# A minibinder for a bacterial HicB-like antitoxin domain protein

Target, a bacterial HicB-like antitoxin of toxin-antitoxin system domain-containing protein: MRYPVTLTRDTNNTYLVRFPDVPGAVTYGETIRDAMAHARDAFLTVVDALIKDRKPVPAPSPIGRRQLFVVIPAREAAKIELYRTMQAKKVGKAELGRRLDVHLPQIDRLLNMRHGSQIDQIEAAFGALGKRIDITVSDATERHPARERRVGAVDRRAVARPAQRAHR

Starting binder: NEELKSLEKFIKNAEDGMAIREAFMKKLAGDKELVKNFKKLYKIVLKFYKKTKKQYEEVKAKLQ

A model of the two together, with the target as the first chain:
């Protein structure tokens, strides 16, 4: 699971990171590494709030060939997909708890971006929704933000055009 | 003046980001862990907002 981002540099070595799909996850850093780490944390925090507020988690837009992205950790990605599956099937937390014979706080933990849920508990929750997790492993040779100097070469003028998307 | 326009965009993005975080913290105030995480993110944005605002005023003053 990957979400596209835009990274913009100010003259004061300030990096702005935005998620086109998740506007509330905007953040800053003193380095590209710091800004990208802050972006992942902001994404997970906003998504946690969306789930607690019973709002949809926006789907990621397609990632262009030269576009930067944040990789969502596998456990958090599985929790996001569990929440989406619950919404698609119109199964609330109380009903999922009944199907699994567990109390509501255990379901709350399964949907919490900060809780270290066990994989077998996540699998059981999907099973109660008629779903199975299949795992695909990809090469780690996908583009790294620190290697993509195109974003660092995009000057202050590109930042002054907020309506312009990076994949254009 | 392109530098001022660039800094204005950074300032606006910081203000929008802080406002969104404040709205979530207010709506979900009963969730102390969530509020704590939003406060951490808010402080990051506020730090860069203040830095950018100061730079904006300095650049603006030099153009007089």
């Amino acid at each position: 699971m990957r979400y596209p981002v835009t990274l913009t540099r100010d003259t004061n070595n300030t990096y702005l990171v935005r998620f086109p799909d998740v506007p509330g996850a905007v953040t800053y850093g003193e380095t590209i590494r710091d800004a990208m780490a802050h972006a992942r944390d902001a994404f997970l925090t906003v998504v946690d709030a969306l789930i607690k507020d019973r709002k949809p988690v926006p789907a990621p837009s397609p990632i262009g060939r030269r576009q930067l992205f944040v990789v969502i950790p596998a456990r958090e990605a599985a929790k996001i997909e569990l929440y989406r599956t619950m919404q698609a099937k119109k199964v609330g937390k109380a009903e999922l708890g009944r199907r699994l014979d567990v109390h509501l706080p255990q379901i709350d933990r399964l949907l919490n971006m900060r809780h270290g849920s066990q994989i077998d508990q996540i699998e059981a929750a999907f099973g109660a929704l008629g779903k199975r997790i299949d795992i695909t492993v990809s090469d780690a040779t996908e583009r790294h933000p620190a290697r993509e100097r195109r974003v660092g070469a995009v000057d202050r003028r590109a930042v002054a055009r907020p309506a312009q998307r990076a994949h254009r | 003046n392109e530098e001022l326009k660039s800094l204005e965009k950074f300032i606006k993005n910081a203000e929008d980001g802080m406002a969104i975080r404040e709205a979530f913290m207010k709506k979900l105030a009963g969730d102390k862990e969530l509020v704590k995480n939003f406060k951490k993110l808010y402080k990051i944005v506020l730090k860069f907002y203040k830095k950018t605002k100061k730079q904006y005023e300095e650049v603006k003053a030099k153009l007089q």

All structures and binding effects described here were predicted by computation, and none was measured at the bench.

## Facing the target's strands

The first mutant carried G17V, in the binder's first helix, where Gly17 only grazed target Val26. Relative to the parent, at this point the starting binder, the change seemed to leave predicted complex formation unaffected. Val17 packed against Val26, and farther off binder Leu28 and Leu34 reached target Lys52 and Asp48, respectively. There was evidently room for a side chain here, but filling it brought no clear benefit, and the parent was kept.

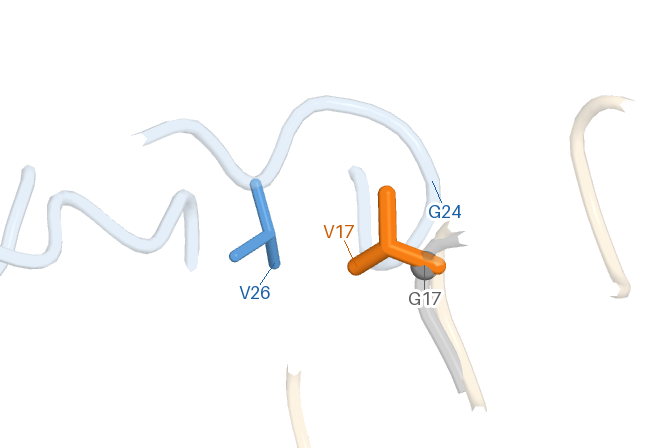
G17V beside target Gly24 and Val26, with the old side chain gray, the new one orange and target residues blue, as in all close-ups. The close-ups each come from a single predicted structure, whose polar contacts are dashed; the discussion ignores those that don't recur across predictions.

The next mutant combined F10Y in the first helix with F48D in the second. Binder Phe10 had packed against target Thr8, Asp10, Leu16 and Tyr28, with a backbone hydrogen bond to Tyr28, while binder Phe48 lay against target Thr14, Tyr28, Gly29 and Glu30. The predicted interface was far worse than the parent's. No reliable placement of the binder emerged, so there were no new contacts to read. Replacing a large nonpolar ring with a carboxylate near target Glu30 could plausibly cost packing and add repulsion, but the two effects were not separated. Both changes were dropped.

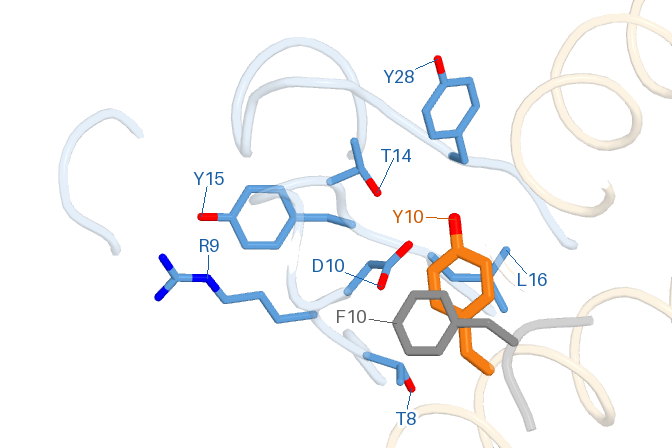
F10Y with target Thr8, Asp10, Leu16 and Tyr28 among the surrounding residues.

L7M and K47L came together. Leu7, in the binder's first helix, had no consistent target contact, and Lys47, in the second, formed a salt bridge with target Glu30. Predicted binding was impaired. Met7 only brushed target Thr11, and Leu47 found no stable partner. The hydrogen bonds from binder Ala14 to target Tyr28 and from binder Gln55 to target Thr11 also disappeared, although some packing appeared elsewhere. The combined loss of polar contacts may have mattered, but neither change could be blamed alone, and the parent stayed.

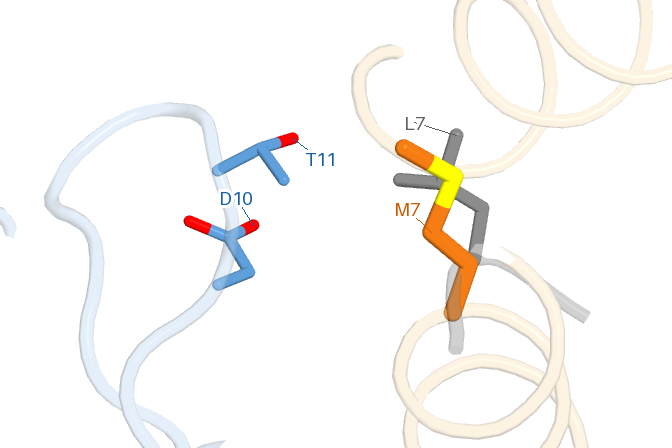
L7M near target Asp10 and Thr11.

Another mutant paired N13Y with K40R. Asn13, in the binder's first helix, rested on target Leu16, whereas Lys40, in the second, made no lasting contact. Compared with the parent, the pair seemed to favor complex formation in the model. Tyr13 covered both Leu16 and Arg18 of the target, and Arg40 formed a salt bridge with target Asp41, despite lying near the positive target Arg114. Binder Phe10 lost its packing on target Tyr28, and binder Ala14 its hydrogen bond to that residue. A broad ring suits the nonpolar surface offered by a leucine and an arginine stem, though this mutant alone could not apportion the gain. It became the parent.

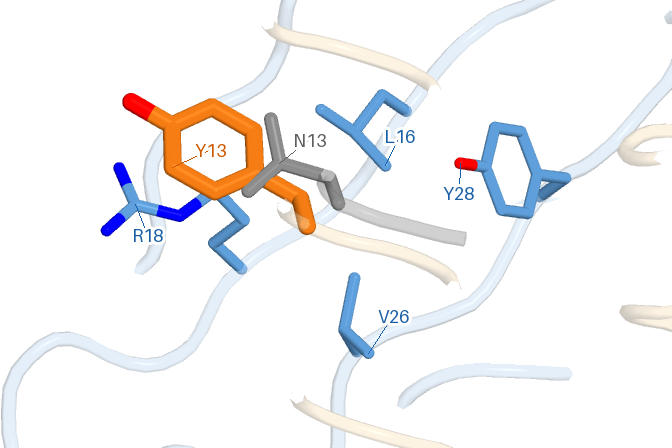
N13Y with target Leu16, Arg18, Val26 and Tyr28.

## The binder's loop and the helices on either side

D31E lengthened an acidic side chain in the loop between the binder's helices, where Asp31 packed and formed a salt bridge with target Lys52. The modelled interface was about as good as the parent's. Glu31 made the same contacts, suggesting that the flexible lysine could meet a carboxylate at either length. Asp31 was retained.

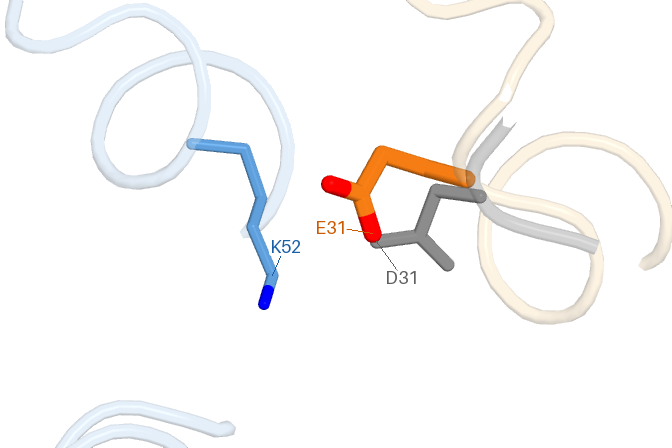
D31E next to target Lys52.

V45Q and K47Y both altered the binder's second helix, where Val45 packed against target Tyr28 and Lys47 paired with target Glu30. Predicted binding was preserved. Gln45 still packed on Tyr28, while Tyr47 made only glancing contact with Glu30. The salt bridge was therefore probably dispensable, or was offset by new contacts such as a hydrogen bond from binder Glu3 to target Thr11. Neither change was kept.

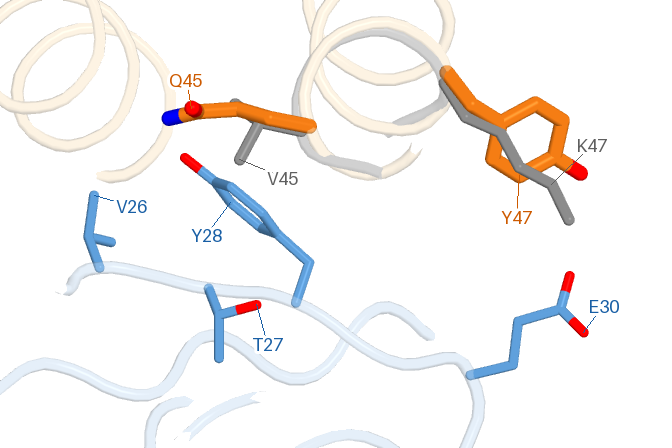
V45Q and K47Y with target Val26, Thr27, Tyr28 and Glu30.

A14K placed a long, charged side chain in the binder's first helix, where the small Ala14 had packed against target Tyr28. Relative to the parent, it seemed to disfavor predicted complex formation. Lys14 kept the Tyr28 contact and gained a salt bridge with target Asp10. However, binder Tyr13 came off target Arg18, and binder Ile20 off target Pro23. The lysine may have shifted the helix, buying a charge pair at the expense of more useful packing. Ala14 stayed.

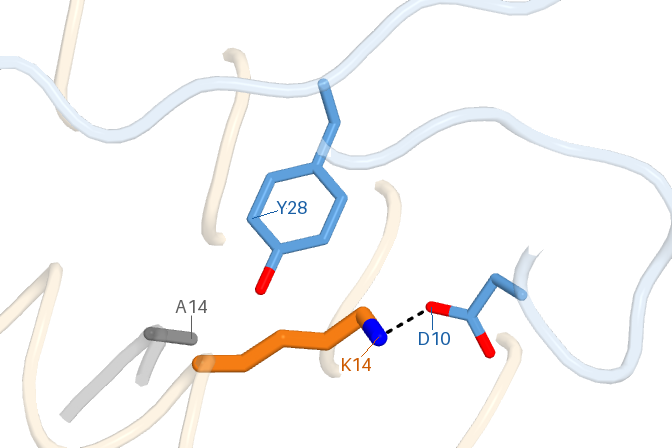
A14K with target Asp10 and Tyr28.

R21L was combined with N37H. Arg21, in the binder's first helix, donated hydrogen bonds to the backbone of target Gly24 and Val26, while Asn37, in the second, lightly touched target Thr45 and Arg114. The computed interface was likely worse than the parent's. His37 packed and hydrogen-bonded with Arg114, but Leu21 scarcely reached Gly24, and contacts around target Tyr28 were rearranged. A leucine side chain cannot donate a hydrogen bond, so losing the hold on the target backbone was a plausible cause, though His37 may have contributed. The pair was discarded.

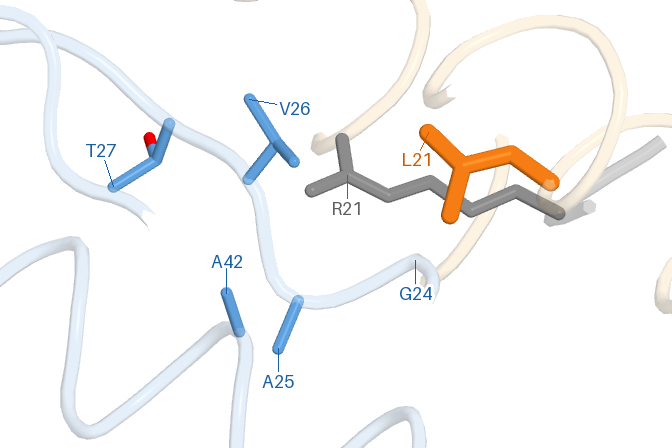
R21L with target Gly24, Ala25, Val26, Thr27 and Ala42.

I20M changed a residue of the binder's first helix that packed against the target's loop at Pro23 and Gly24. Binding was predicted to hold steady. Met20 covered the same residues, and hydrogen bonds appeared from binder Tyr13 to target Arg18 and from the backbone of binder Ala14 to target Tyr28. This patch appeared to accept either a branched or a flexible nonpolar side chain. The parent remained in place.

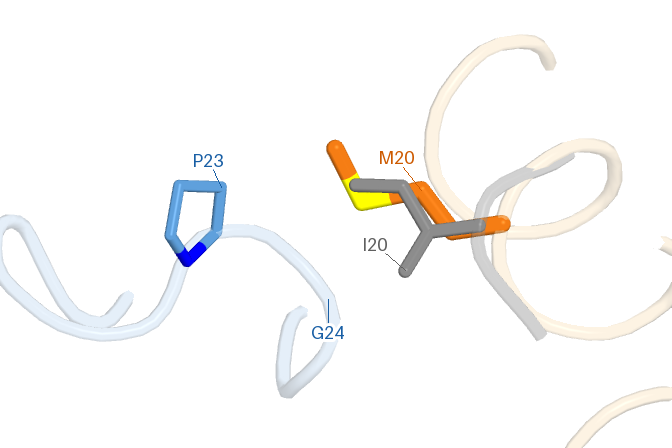
I20M against target Pro23 and Gly24.

## Around target Leu16, Val26 and Tyr28

F10Q exchanged a ring for an amide in the binder's first helix. In the parent, Phe10 packed on target Thr8, Arg9, Asp10 and Leu16 and made a backbone hydrogen bond to target Tyr28. The change seemed to favor complex formation over the parent in the prediction. Gln10 touched only Thr8 and Leu16, but the second helix settled differently: binder Phe48 gained target Leu16, Ile44 gained target Tyr28, and Val45 moved from Tyr28 to target Thr27. Binder Lys47 lost its salt bridge with target Glu30, and binder Ala14 left Tyr28. A slimmer, polar residue probably suited this partly polar edge and left room for the second helix to pack. The mutant became the parent.

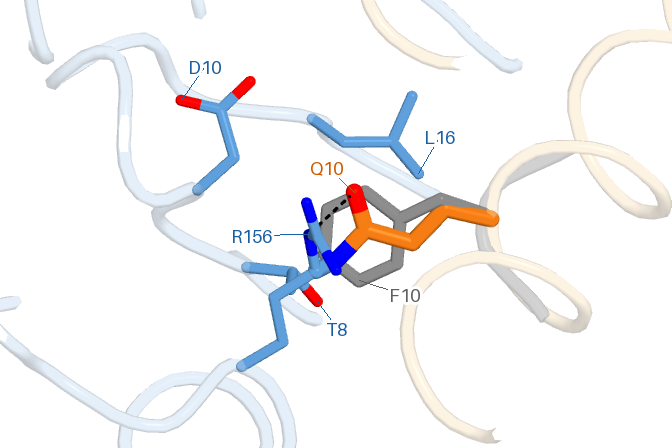
F10Q with target Thr8, Asp10 and Leu16, the old binder being overlaid on the new pose.

K51R followed in the binder's second helix, where Lys51 now formed a salt bridge with target Glu30. Its predicted interface was roughly equal to the parent's. Arg51 bridged to both Asp10 and Glu30 of the target, packed on target Asn12 and hydrogen-bonded to target Thr14. These extra contacts did not explain the unchanged outcome, though polar groups at an exposed edge often gain little over their interactions with water. Lys51 was kept.

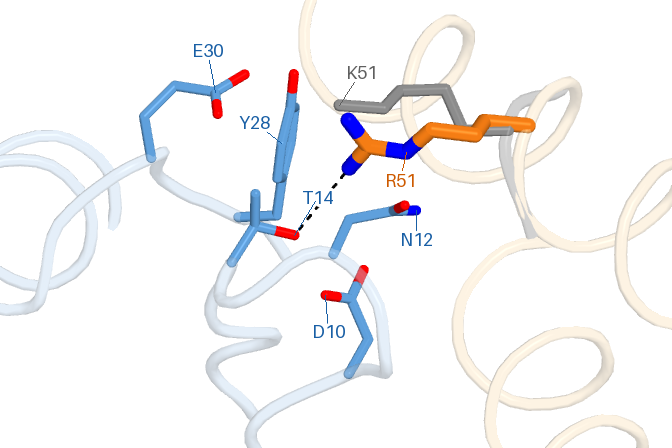
K51R among target Asp10, Asn12, Thr14, Tyr28 and Glu30.

R21W replaced the arginine in the binder's first helix that hydrogen-bonded to the backbone of target Gly24 and Val26. Predicted binding improved. Trp21 kept a hydrogen bond to Gly24 and packed against Val26, while binder Glu33 gained a salt bridge with target Lys52 and came near the like-charged target Asp48. Tryptophan offers both a ring NH and a broad nonpolar face, which probably let it satisfy the backbone and cover the valine together, as leucine had not. This mutant became the parent.

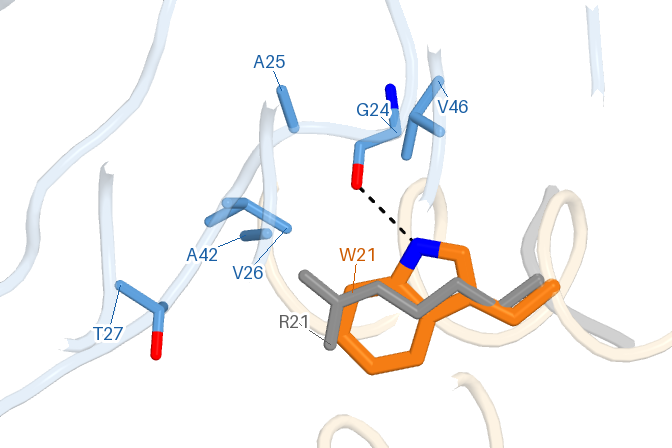
R21W with target Gly24, Val26, Ala42 and Val46 among the nearby residues.

R40K and F48Y were made together in the binder's second helix. Arg40 paired with target Asp41 near target Arg114, and Phe48 packed on target Leu16 and Tyr28. Relative to the parent, they seemed to make no difference to modelled complex formation. Tyr48 kept the same packing, Lys40 had no persistent contact, and binder Leu41 slipped off target Asp41 and Thr45. Position 48 apparently tolerated a hydroxyl when the ring remained. Neither change was carried forward.

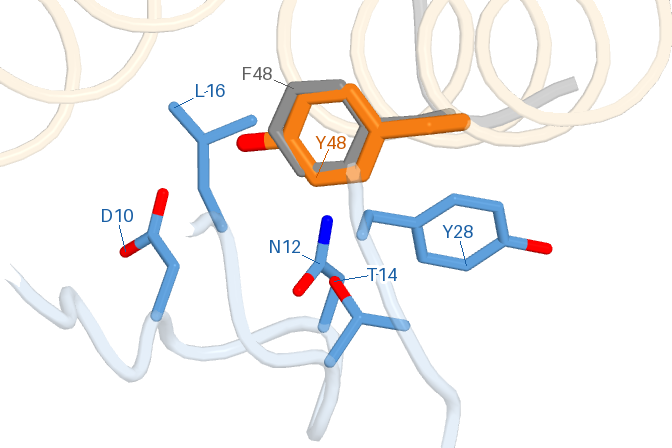
F48Y with target Asp10, Asn12, Thr14, Leu16 and Tyr28.

## The charged rim and the target's helical face

E2R reversed a charge near the start of the binder's first helix, where Glu2 had no regular partner on the target. The predicted interface likely matched the parent's. Arg2 found no partner either, so the position probably lay outside the binding surface. Glu2 stayed.

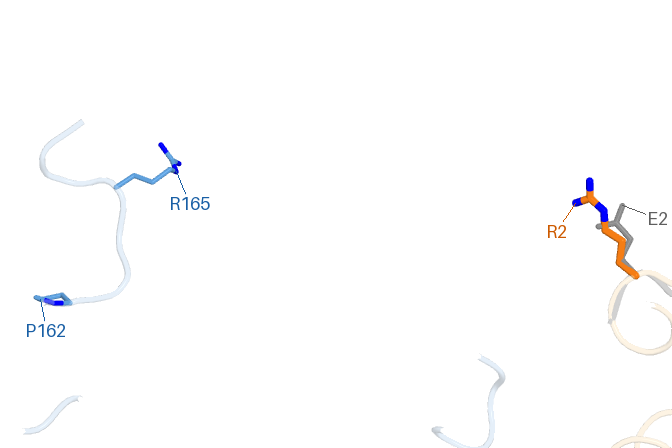
E2R with target Pro162 and Arg165.

K47A shortened a side chain in the binder's second helix that by now packed on target Tyr28. Computed binding was preserved. Ala47 made no dependable contact, which suggested that the lysine contributed little in this parent. The change was not adopted.

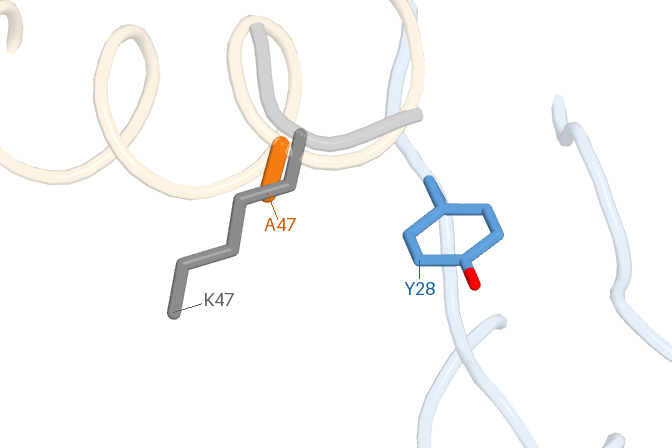
K47A near target Tyr28.

R40K was then made alone, replacing the binder arginine that paired with target Asp41 and lay near target Arg114. Against the parent, it seemed to leave predicted complex formation unchanged. The salt bridge vanished and binder Leu41 again lost target Asp41 and Thr45, while binder Lys51 gained packing on target Asn12 and Thr14. Attraction to Asp41 may have been offset by repulsion from Arg114. This reversal pointed to Tyr13 as the likelier source of the earlier joint gain, although the parent had changed since. Arg40 was retained.

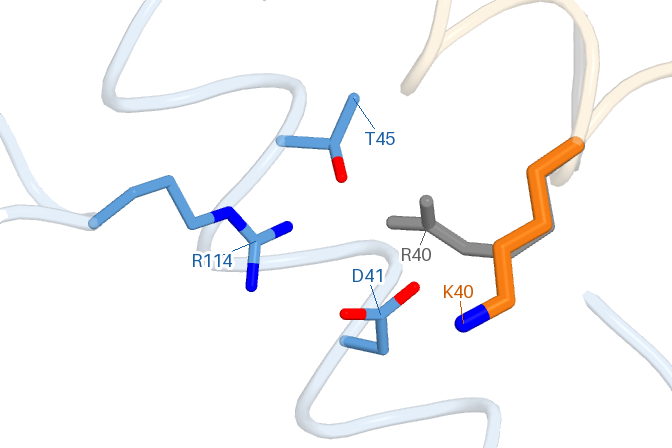
R40K with target Asp41, Thr45 and Arg114.

G17V was paired with F24R, both in the binder's first helix. Gly17 skimmed target Gly24 and Val26, and Phe24 packed on Ala49, Leu50 and Asp53 of a target helix. The modelled interface was likely worse than the parent's. Val17 again packed on Val26, but Arg24 hardly reached Leu50. Binder Gln10 lost target Thr8 and Leu16, and binder Ile20 lost target Pro23. Since G17V alone had been neutral in the starting binder, F24R was the likelier cause, with a charged group making poor cover for a largely nonpolar patch. Both changes were dropped.

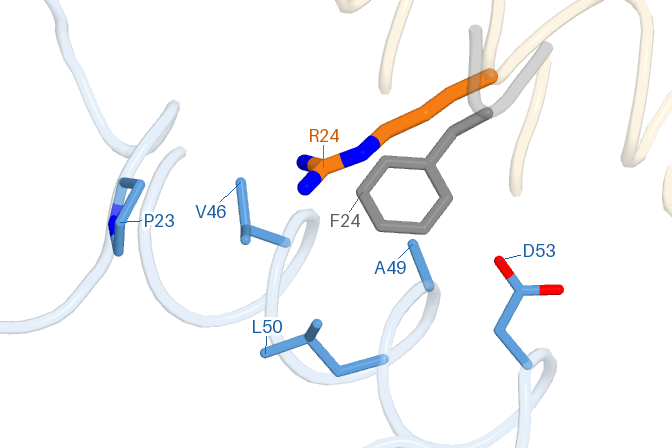
F24R with target Pro23, Val46, Ala49, Leu50 and Asp53.

K27R altered a residue late in the binder's first helix that packed and formed a salt bridge with target Asp53, close to the like-charged target Lys55. Predicted binding was maintained. Arg27 kept the Asp53 contacts and was no longer near Lys55. Either positive side chain appeared to serve, and Lys27 stayed.

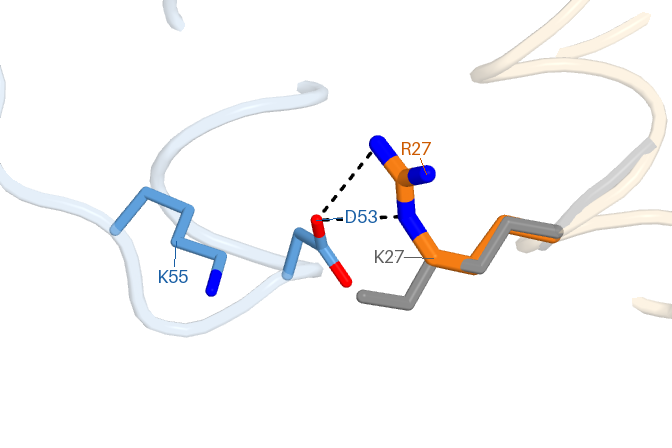
K27R with target Asp53 and Lys55.

L28P was combined with K47E. Leu28, near the end of the binder's first helix, lightly touched target Ala49, Lys52 and Asp53, and Lys47, in the second, packed on target Tyr28. Relative to the parent, the pair seemed to disfavor complex formation in the model. Pro28 made no consistent contact, while Glu47 packed and hydrogen-bonded with Tyr28 but sat near the like-charged target Glu30. Proline lacks the backbone NH that a helix relies on, so distortion, charge repulsion or both could have been responsible. The parent was kept.

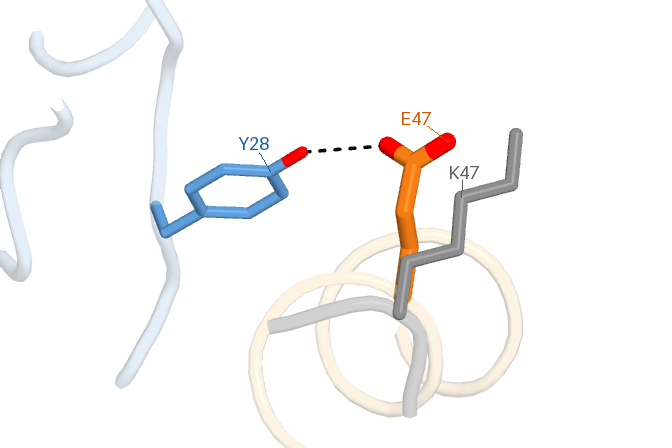
K47E beside target Tyr28.

## The interface as a whole

The best design carried F10Q, N13Y, R21W and K40R. Its complex was confidently modelled, and its predicted binding was far better than that of the starting binder.

Final binder: NEELKSLEKQIKYAEDGMAIWEAFMKKLAGDKELVKNFKRLYKIVLKFYKKTKKQYEEVKAKLQ

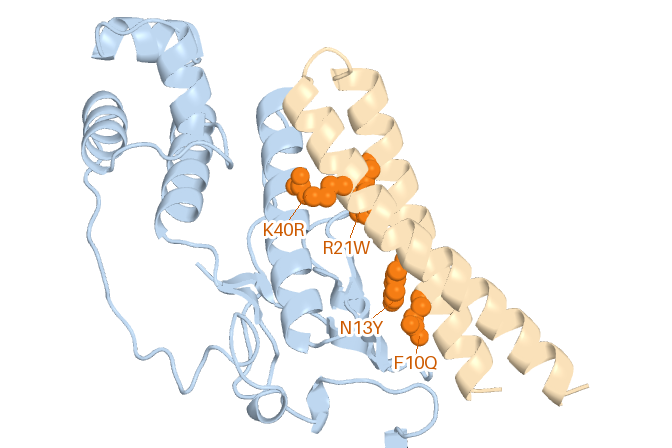
The whole final complex, with the target pale blue, the binder pale orange and side chains that differ from the start shown as orange spheres.

The predictions favored a binder that covered both the target's strands and its neighboring helix. On the strands, they favored a slim polar residue such as glutamine at binder position 10, probably an aromatic ring at 13 over target Leu16 and Arg18, and a small residue at 14. Position 21 did best with tryptophan, which combined a hydrogen bond to the target's Gly24 backbone with packing on Val26. Position 20 accepted isoleucine or methionine against target Pro23, and position 48 accepted phenylalanine or tyrosine against target Leu16 and Tyr28.

On the target's helix, binder Phe24 appeared important for covering Ala49 and Leu50. Binder Leu34, Phe38, Leu41 and Ile44 completed the nonpolar face, though they were never varied. At the rim, a positive residue at binder position 27 and a negative one at 31 matched target Asp53 and Lys52, with little preference for length. Added salt bridges alone brought no clear predicted gain.

The predictions argued against lysine at binder position 14. Less certainly, because each came with another change, they also argued against charged replacements for the rings at 24 and 48, a side chain unable to donate a hydrogen bond at 21, and proline at 28.